The target was a DUF2442 domain-containing protein from Alphaproteobacteria: MPGTVISDENWEEFEPVEAKCSDSELIVVLANGLKLSTPLWWYPPLLEASSDARNQIELSPSGLHWPDLDEDLSIDGMLQGRKYPGAKPPAEAAE

The starting design was an 86-residue minibinder: SEKLKLLKKLLRYIKNSKKLWRNGDLSPIFTKIMINIFRKIMKKVGGVPSEEEIKFIEEGANDEDKHDEVYDKMIKIVEEEIKKLQ

The predicted pose of the binder on its target:
Amino acid sequence: MPGTVISDENWEEFEPVEAKCSDSELIVVLANGLKLSTPLWWYPPLLEASSDARNQIELSPSGLHWPDLDEDLSIDGMLQGRKYPGAKPPAEAAE
Amino acid sequence: SEKLKLLKKLLRYIKNSKKLWRNGDLSPIFTKIMINIFRKIMKKVGGVPSEEEIKFIEEGANDEDKHDEVYDKMIKIVEEEIKKLQ
Repeated sequence: MPGTVISDENWEEFEPVEAKCSDSELIVVLANGLKLSTPLWWYPPLLEASSDARNQIELSPSGLHWPDLDEDLSIDGMLQGRKYPGAKPPAEAAE
Repeated sequence: SEKLKLLKKLLRYIKNSKKLWRNGDLSPIFTKIMINIFRKIMKKVGGVPSEEEIKFIEEGANDEDKHDEVYDKMIKIVEEEIKKLQ
């Protein structure tokens, strides 16, 4: 029963208002105050990018766009735990 | 200008949603959400689409097979409005 918690009645609550990457995580703050953190290894193009490129992030009601990398992620996908196909934890993270 | 800023932001939003839709990473409800945002902003900037354009967009929102075309139509309309202001 996977499904989105986001609806036409509540979508503004889930709109991203801030996003950044640390060395290992993507961190997003939503309009309702929730803070999402997902490992960068879920998204190999972001993990492999320079810190500068992966920190140039455009926000929209549906998600995030990286103009220098041409990558896009949905907030709904982050909430559901979606990873890029073939994403594998790095050896250090597996410990 | 204020109108140009709004239209450029709207264009980014629609393109982001189209990309997510094509990647299978967007719920179909977001197409309707984006249409509502599109219509609100177009009304605010005075660039209301024709009745034919609105009908295409609204009818297409109810058929997931048409969503890619709905996004393309919205993008074209916004791009044309931006061109008028430049």

Binder helix 1 lay against target strand residues E58, S60 and D72–S74 and the P61–S62 loop. The following binder loop reached target R82, and helix 2 covered target I6, D8 and W11. All structures and binding outcomes described here were computed rather than measured. Each mutant was made from the best design so far, called the parent.

## Mutant 1

N16F/S17P/I33L replaced N16, which grazed target S60, H65 and D72; S17, which hydrogen-bonded to target S62; and I33, which rested on target D8 and W11. The predicted interface became much weaker. F16 spread across the target strands, but the binder shifted, P17 lost the hydrogen bond, and L33 moved to target I6 and S7. Proline may also have distorted helix 1.

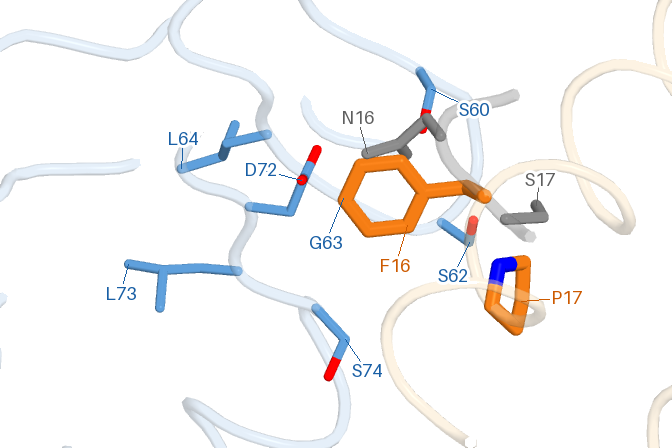
N16F and S17P near target S60, S62 and D72, with old side chains gray, new ones orange and target residues blue. Throughout, dashed lines are the polar contacts of just the one model drawn; a bond that most other predictions lack is treated as absent in the text.

## Mutant 2

Y13M/L20N/I33V altered Y13, which lay on target S60 and P61; L20, which covered target S62 and D72–S74; and I33, beside target W11. Per the model, recognition was probably severely impaired. M13 met target W11 and P61, N20 kept only target S74, and V33 touched target S7. Reduced hydrophobic coverage was a plausible cause.

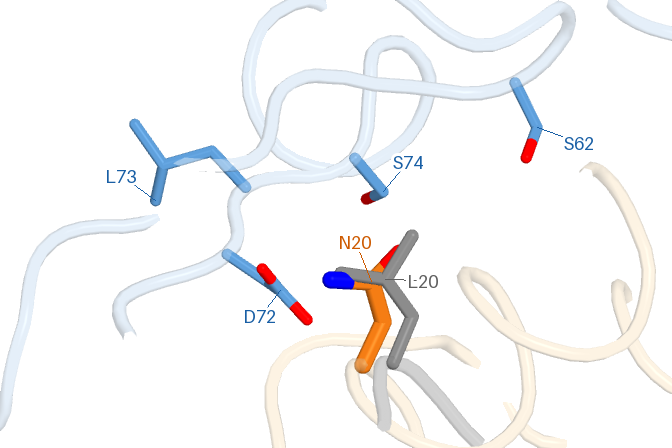
L20N beside target S62, D72, L73 and S74.

## Mutant 3

N16I/I29V/F30R changed the loosely engaged N16, along with I29, on target D8, and F30, on target I6 and S62. This binder outperformed the parent in the prediction and replaced it. I16 settled against target S60 and H65, while V29 made only light contact. R30 preserved the old packing, hydrogen-bonded to the target P61 backbone and formed a salt bridge with target D76. Both the added packing and the polar bonds could have helped.

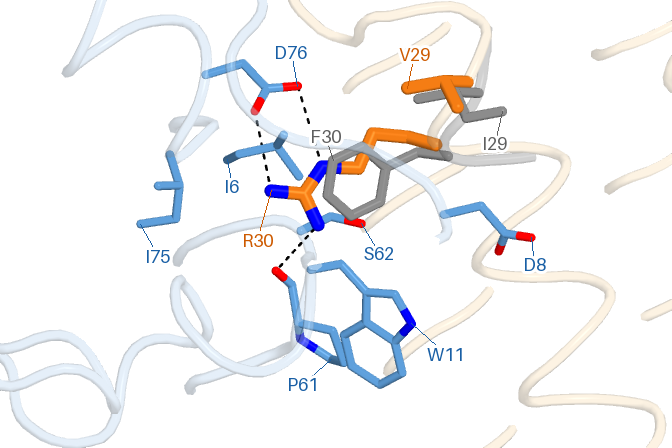
F30R and I29V near target I6, D8, P61 and D76.

## Mutant 4

Y13W/S17D exchanged the ring on target S60 and P61 and the hydrogen-bonding partner of target S62. The computed effect on binding was about neutral, and the parent was retained. W13 and D17 reproduced those contacts, suggesting room for a larger ring and a short carboxylate.

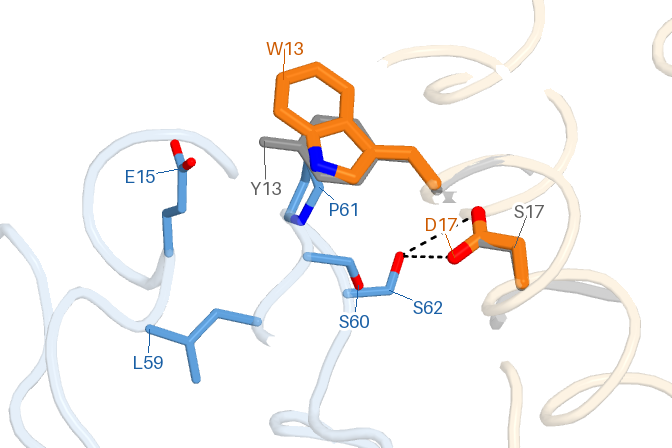
Y13W and S17D beside target S60, P61 and S62.

## Mutant 5

S27T/R30F/V45I/E81N replaced S27, which brushed target D76; R30, which paired with it; and two residues without steady target contacts. The model suggested that affinity stayed roughly where it was, so the parent stood. T27 met target T4, and F30 lay against target I6, P61 and S62. The salt bridge therefore seemed dispensable, unless the other edits compensated.

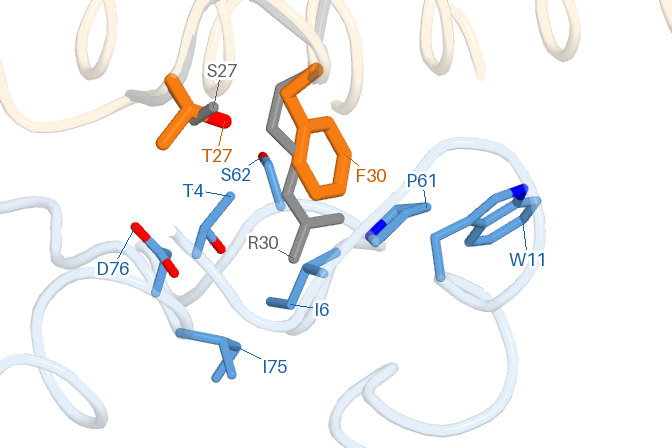
R30F and S27T near target T4, I6, P61 and D76.

## Mutant 6

I16L/S17D/S27Q/K40R changed I16, on target S60 and H65; S17, bonded to target S62; S27, near target D76; and the unengaged K40. The predicted interface became stronger, and all four edits were carried forward. L16 contacted target G63 and D72, and D17 kept the existing bond. Q27 hydrogen-bonded to target D76 through side chain and backbone, while R40 formed a salt bridge with target E12. Engaging these acidic residues may have outweighed the hydrogen bonds lost by binder K19 and D25.

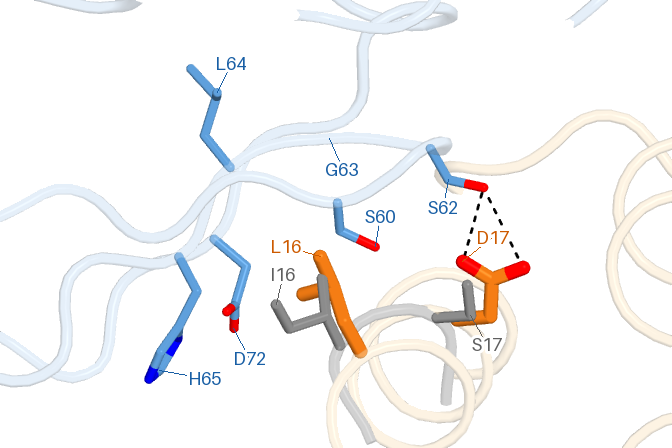
I16L and S17D near target S62, G63, H65 and D72.

## Mutant 7

Y13L/R30I removed the ring on target S60 and P61 and the arginine linking target P61 and D76. Per the model, recognition probably suffered greatly. The binder could not be placed reliably, so contacts offered no explanation.

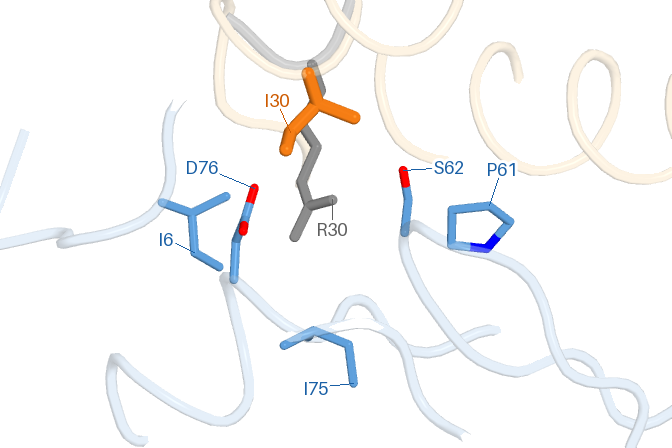
R30I near target I6, P61 and D76, with the mutant laid onto the parent's pose.

## Mutant 8

R12E/V29L/I37M altered R12, bonded to the target L59 backbone; V29, on target S7; and I37, on target W11 and P61. This binder fell far below the parent in the prediction. E12 made no steady contact, L29 only grazed target G3, and M37 kept target W11 alone. The charge reversal may have introduced repulsion from target E58.

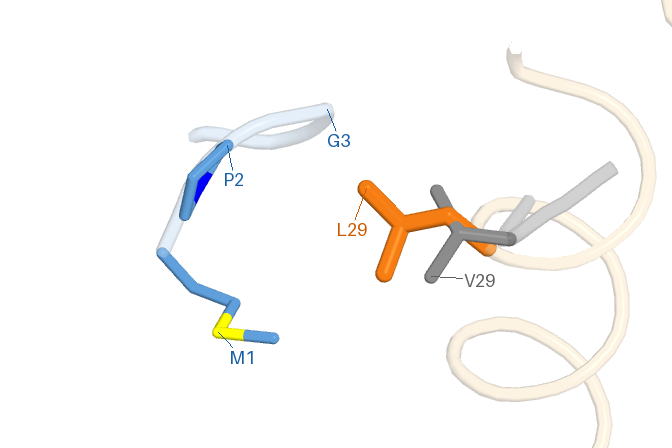
V29L near target M1, P2 and G3, with the parent laid onto the new pose.

## Mutant 9

L16G/D17E/D25E/I33V changed L16, on target G63 and D72; D17, bonded to target S62; D25, which held target S74 and R82; and I33, on target D8 and W11. The computed effect on binding was strongly detrimental. The binder shifted, E25 lost the salt bridge, V33 moved to target S7, and binder Q27 lost its bonds to target D76. Glycine probably sacrificed both packing and helix stability, although no edit was tested alone.

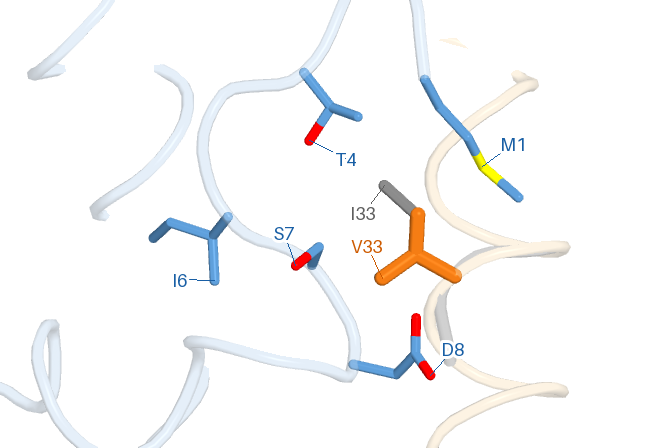
I33V near target I6, S7 and D8, with the parent laid onto the new pose.

## Mutant 10

L16N/D25W/Q27L/V29S replaced residues contacting target D72, R82, D76 and S7, respectively. The model suggested much lower affinity than before. W25 packed broadly, reaching target L73 and Y84, but could not form the salt bridge, and L27 touched target D76 without hydrogen bonding. Binder R40 also lost its pairing with target E12. The added bulk apparently could not make up for these polar interactions.

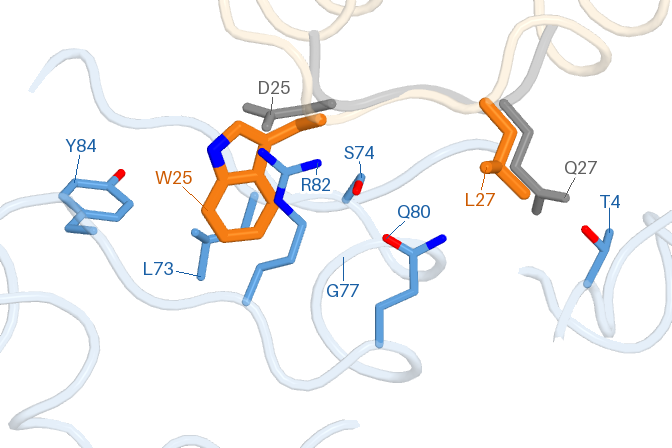
D25W and Q27L near target T4, S74, R82 and Y84.

## Mutant 11

L20F/R40K enlarged the leucine on target S62 and D72–S74 and exchanged the partner of target E12. The predicted interface became far weaker. No dependable binding arrangement emerged, so crowding by the ring remained a conjecture.

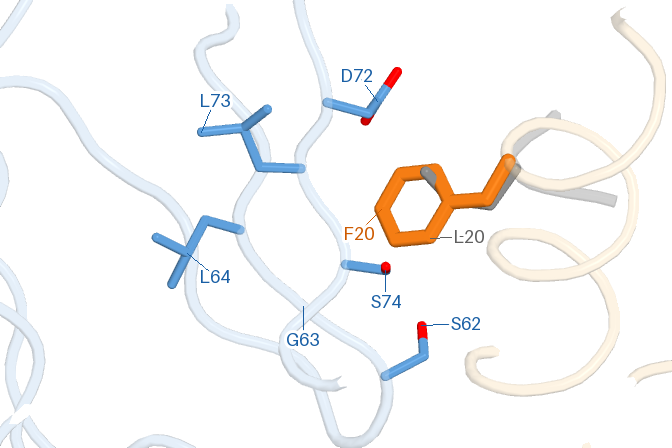
L20F beside target S62, D72, L73 and S74.

## Mutant 12

D25Q/R30N/I33F neutralized the partners of target R82 and D76 and enlarged the residue on target D8 and W11. Per the model, recognition was probably badly impaired. The binder's placement was too uncertain to distinguish lost charge pairing from poor fit.

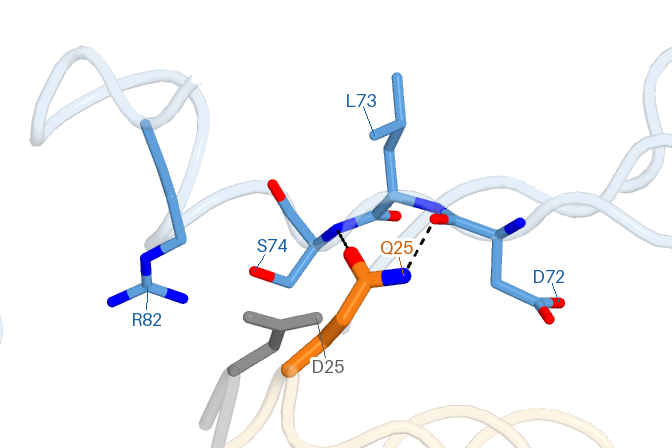
D25Q near target S74 and R82.

## Mutant 13

Y13Q/I33V removed the ring on target S60 and P61 and shortened the side chain on target D8 and W11. This binder was predicted to underperform the parent. Q13 retained only target P61, whereas V33 kept both partners. This hinted at a cost for losing the ring, though the smaller valine could have contributed.

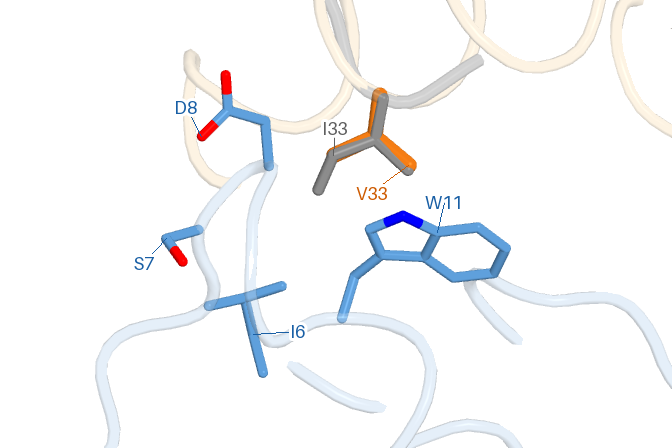
I33V beside target I6, S7, D8 and W11.

## Mutant 14

N36I/I41T changed two helix 2 residues lacking steady target contacts. The computed effect on binding was favorable, and this mutant became the parent. I36 only brushed target D8 and W11, T41 remained unengaged, and binder L16 traded target G63 for H65. These small changes did not clearly explain the gain.

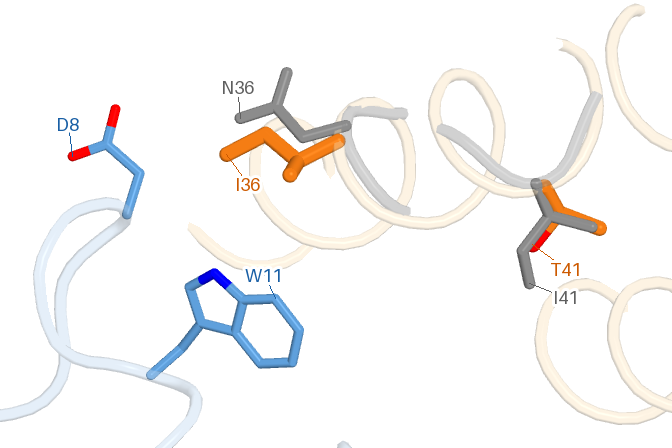
N36I and I41T with target D8 and W11.

## Mutant 15

L20R/Q27T/R30F/Y71F altered L20, on target D72 and S74; Q27, bonded to target T4 and D76; R30, paired with target D76; and the noncontacting Y71. The model suggested lower affinity than before. R20 gained hydrogen bonds and a salt bridge to target D72, but T27 made fewer bonds and F30 lost the charge pairing. Binder L16 also lost contact with target D72. Burying a charge at position 20 may have cost more than its bonds returned.

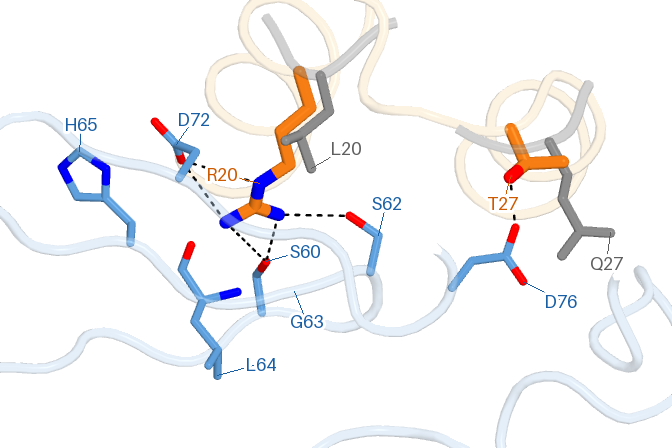
L20R and Q27T near target S60, S62, D72 and D76.

## Mutant 16

Y13W/L16Y/N23R/R30Q changed Y13, on target S60 and P61; L16, on target H65 and D72; the unengaged N23; and R30, paired with target D76. The predicted interface became neither clearly stronger nor weaker, and the parent was kept. W13 preserved the packing, Y16 hydrogen-bonded to target E58, and R23 to the target D72 backbone. These gains perhaps offset the diminished contacts of binder Q27 and Q30.

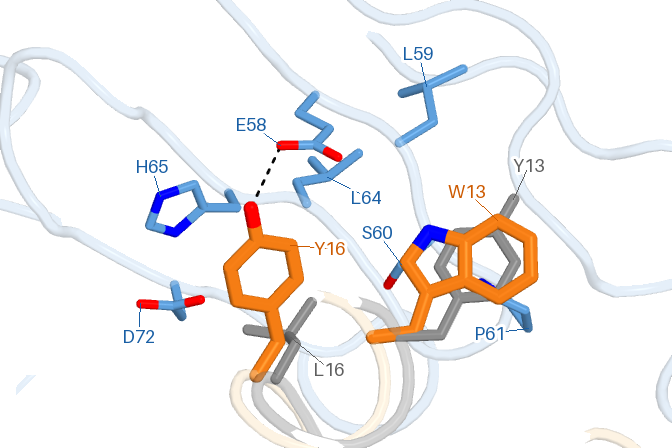
L16Y and Y13W near target E58, S60, P61 and H65.

## Final design

The best design was mutant 14, which included the edits carried through mutants 3 and 6 and was predicted to bind far better than the start: SEKLKLLKKLLRYIKLDKKLWRNGDLQPVRTKIMIIIFRRTMKKVGGVPSEEEIKFIEEGANDEDKHDEVYDKMIKIVEEEIKKLQ

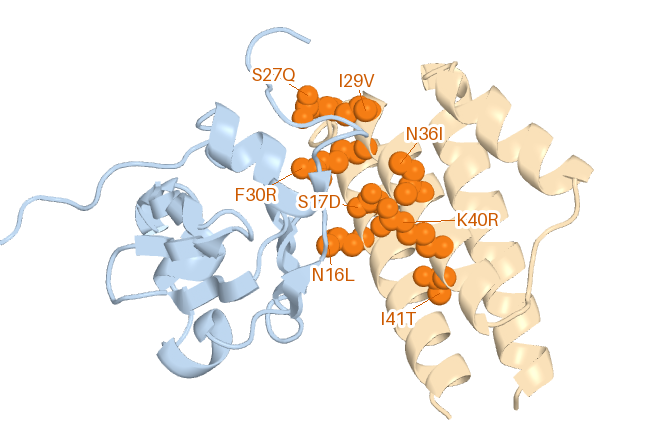
The final complex, with the target pale blue, the binder pale orange and side chains differing from the start as orange spheres.

The predictions favored hydrophobic packing bordered by polar partners for a largely acidic site. The preferred packing came from an aromatic residue at binder position 13 over target S60 and P61, leucine or isoleucine at 16 near target H65, leucine at 20 on target D72 and S74, and isoleucines at 33 and 37 against target W11.

Around these, the favored binder paired R12, K19, R30 and R40 with target E58, D70 and D72, D76, and E12, respectively, although position 30 sometimes tolerated phenylalanine or glutamine. The predictions also favored serine or aspartate at 17 for target S62, aspartate at 25 for target R82, and glutamine at 27 for target T4 and D76.

They disfavored every mutant that replaced binder L20, D25 or I33, made position 13 nonaromatic, reversed the charge at 12, or put glycine or proline into helix 1. Because edits always came in groups, these positional preferences remained inferences.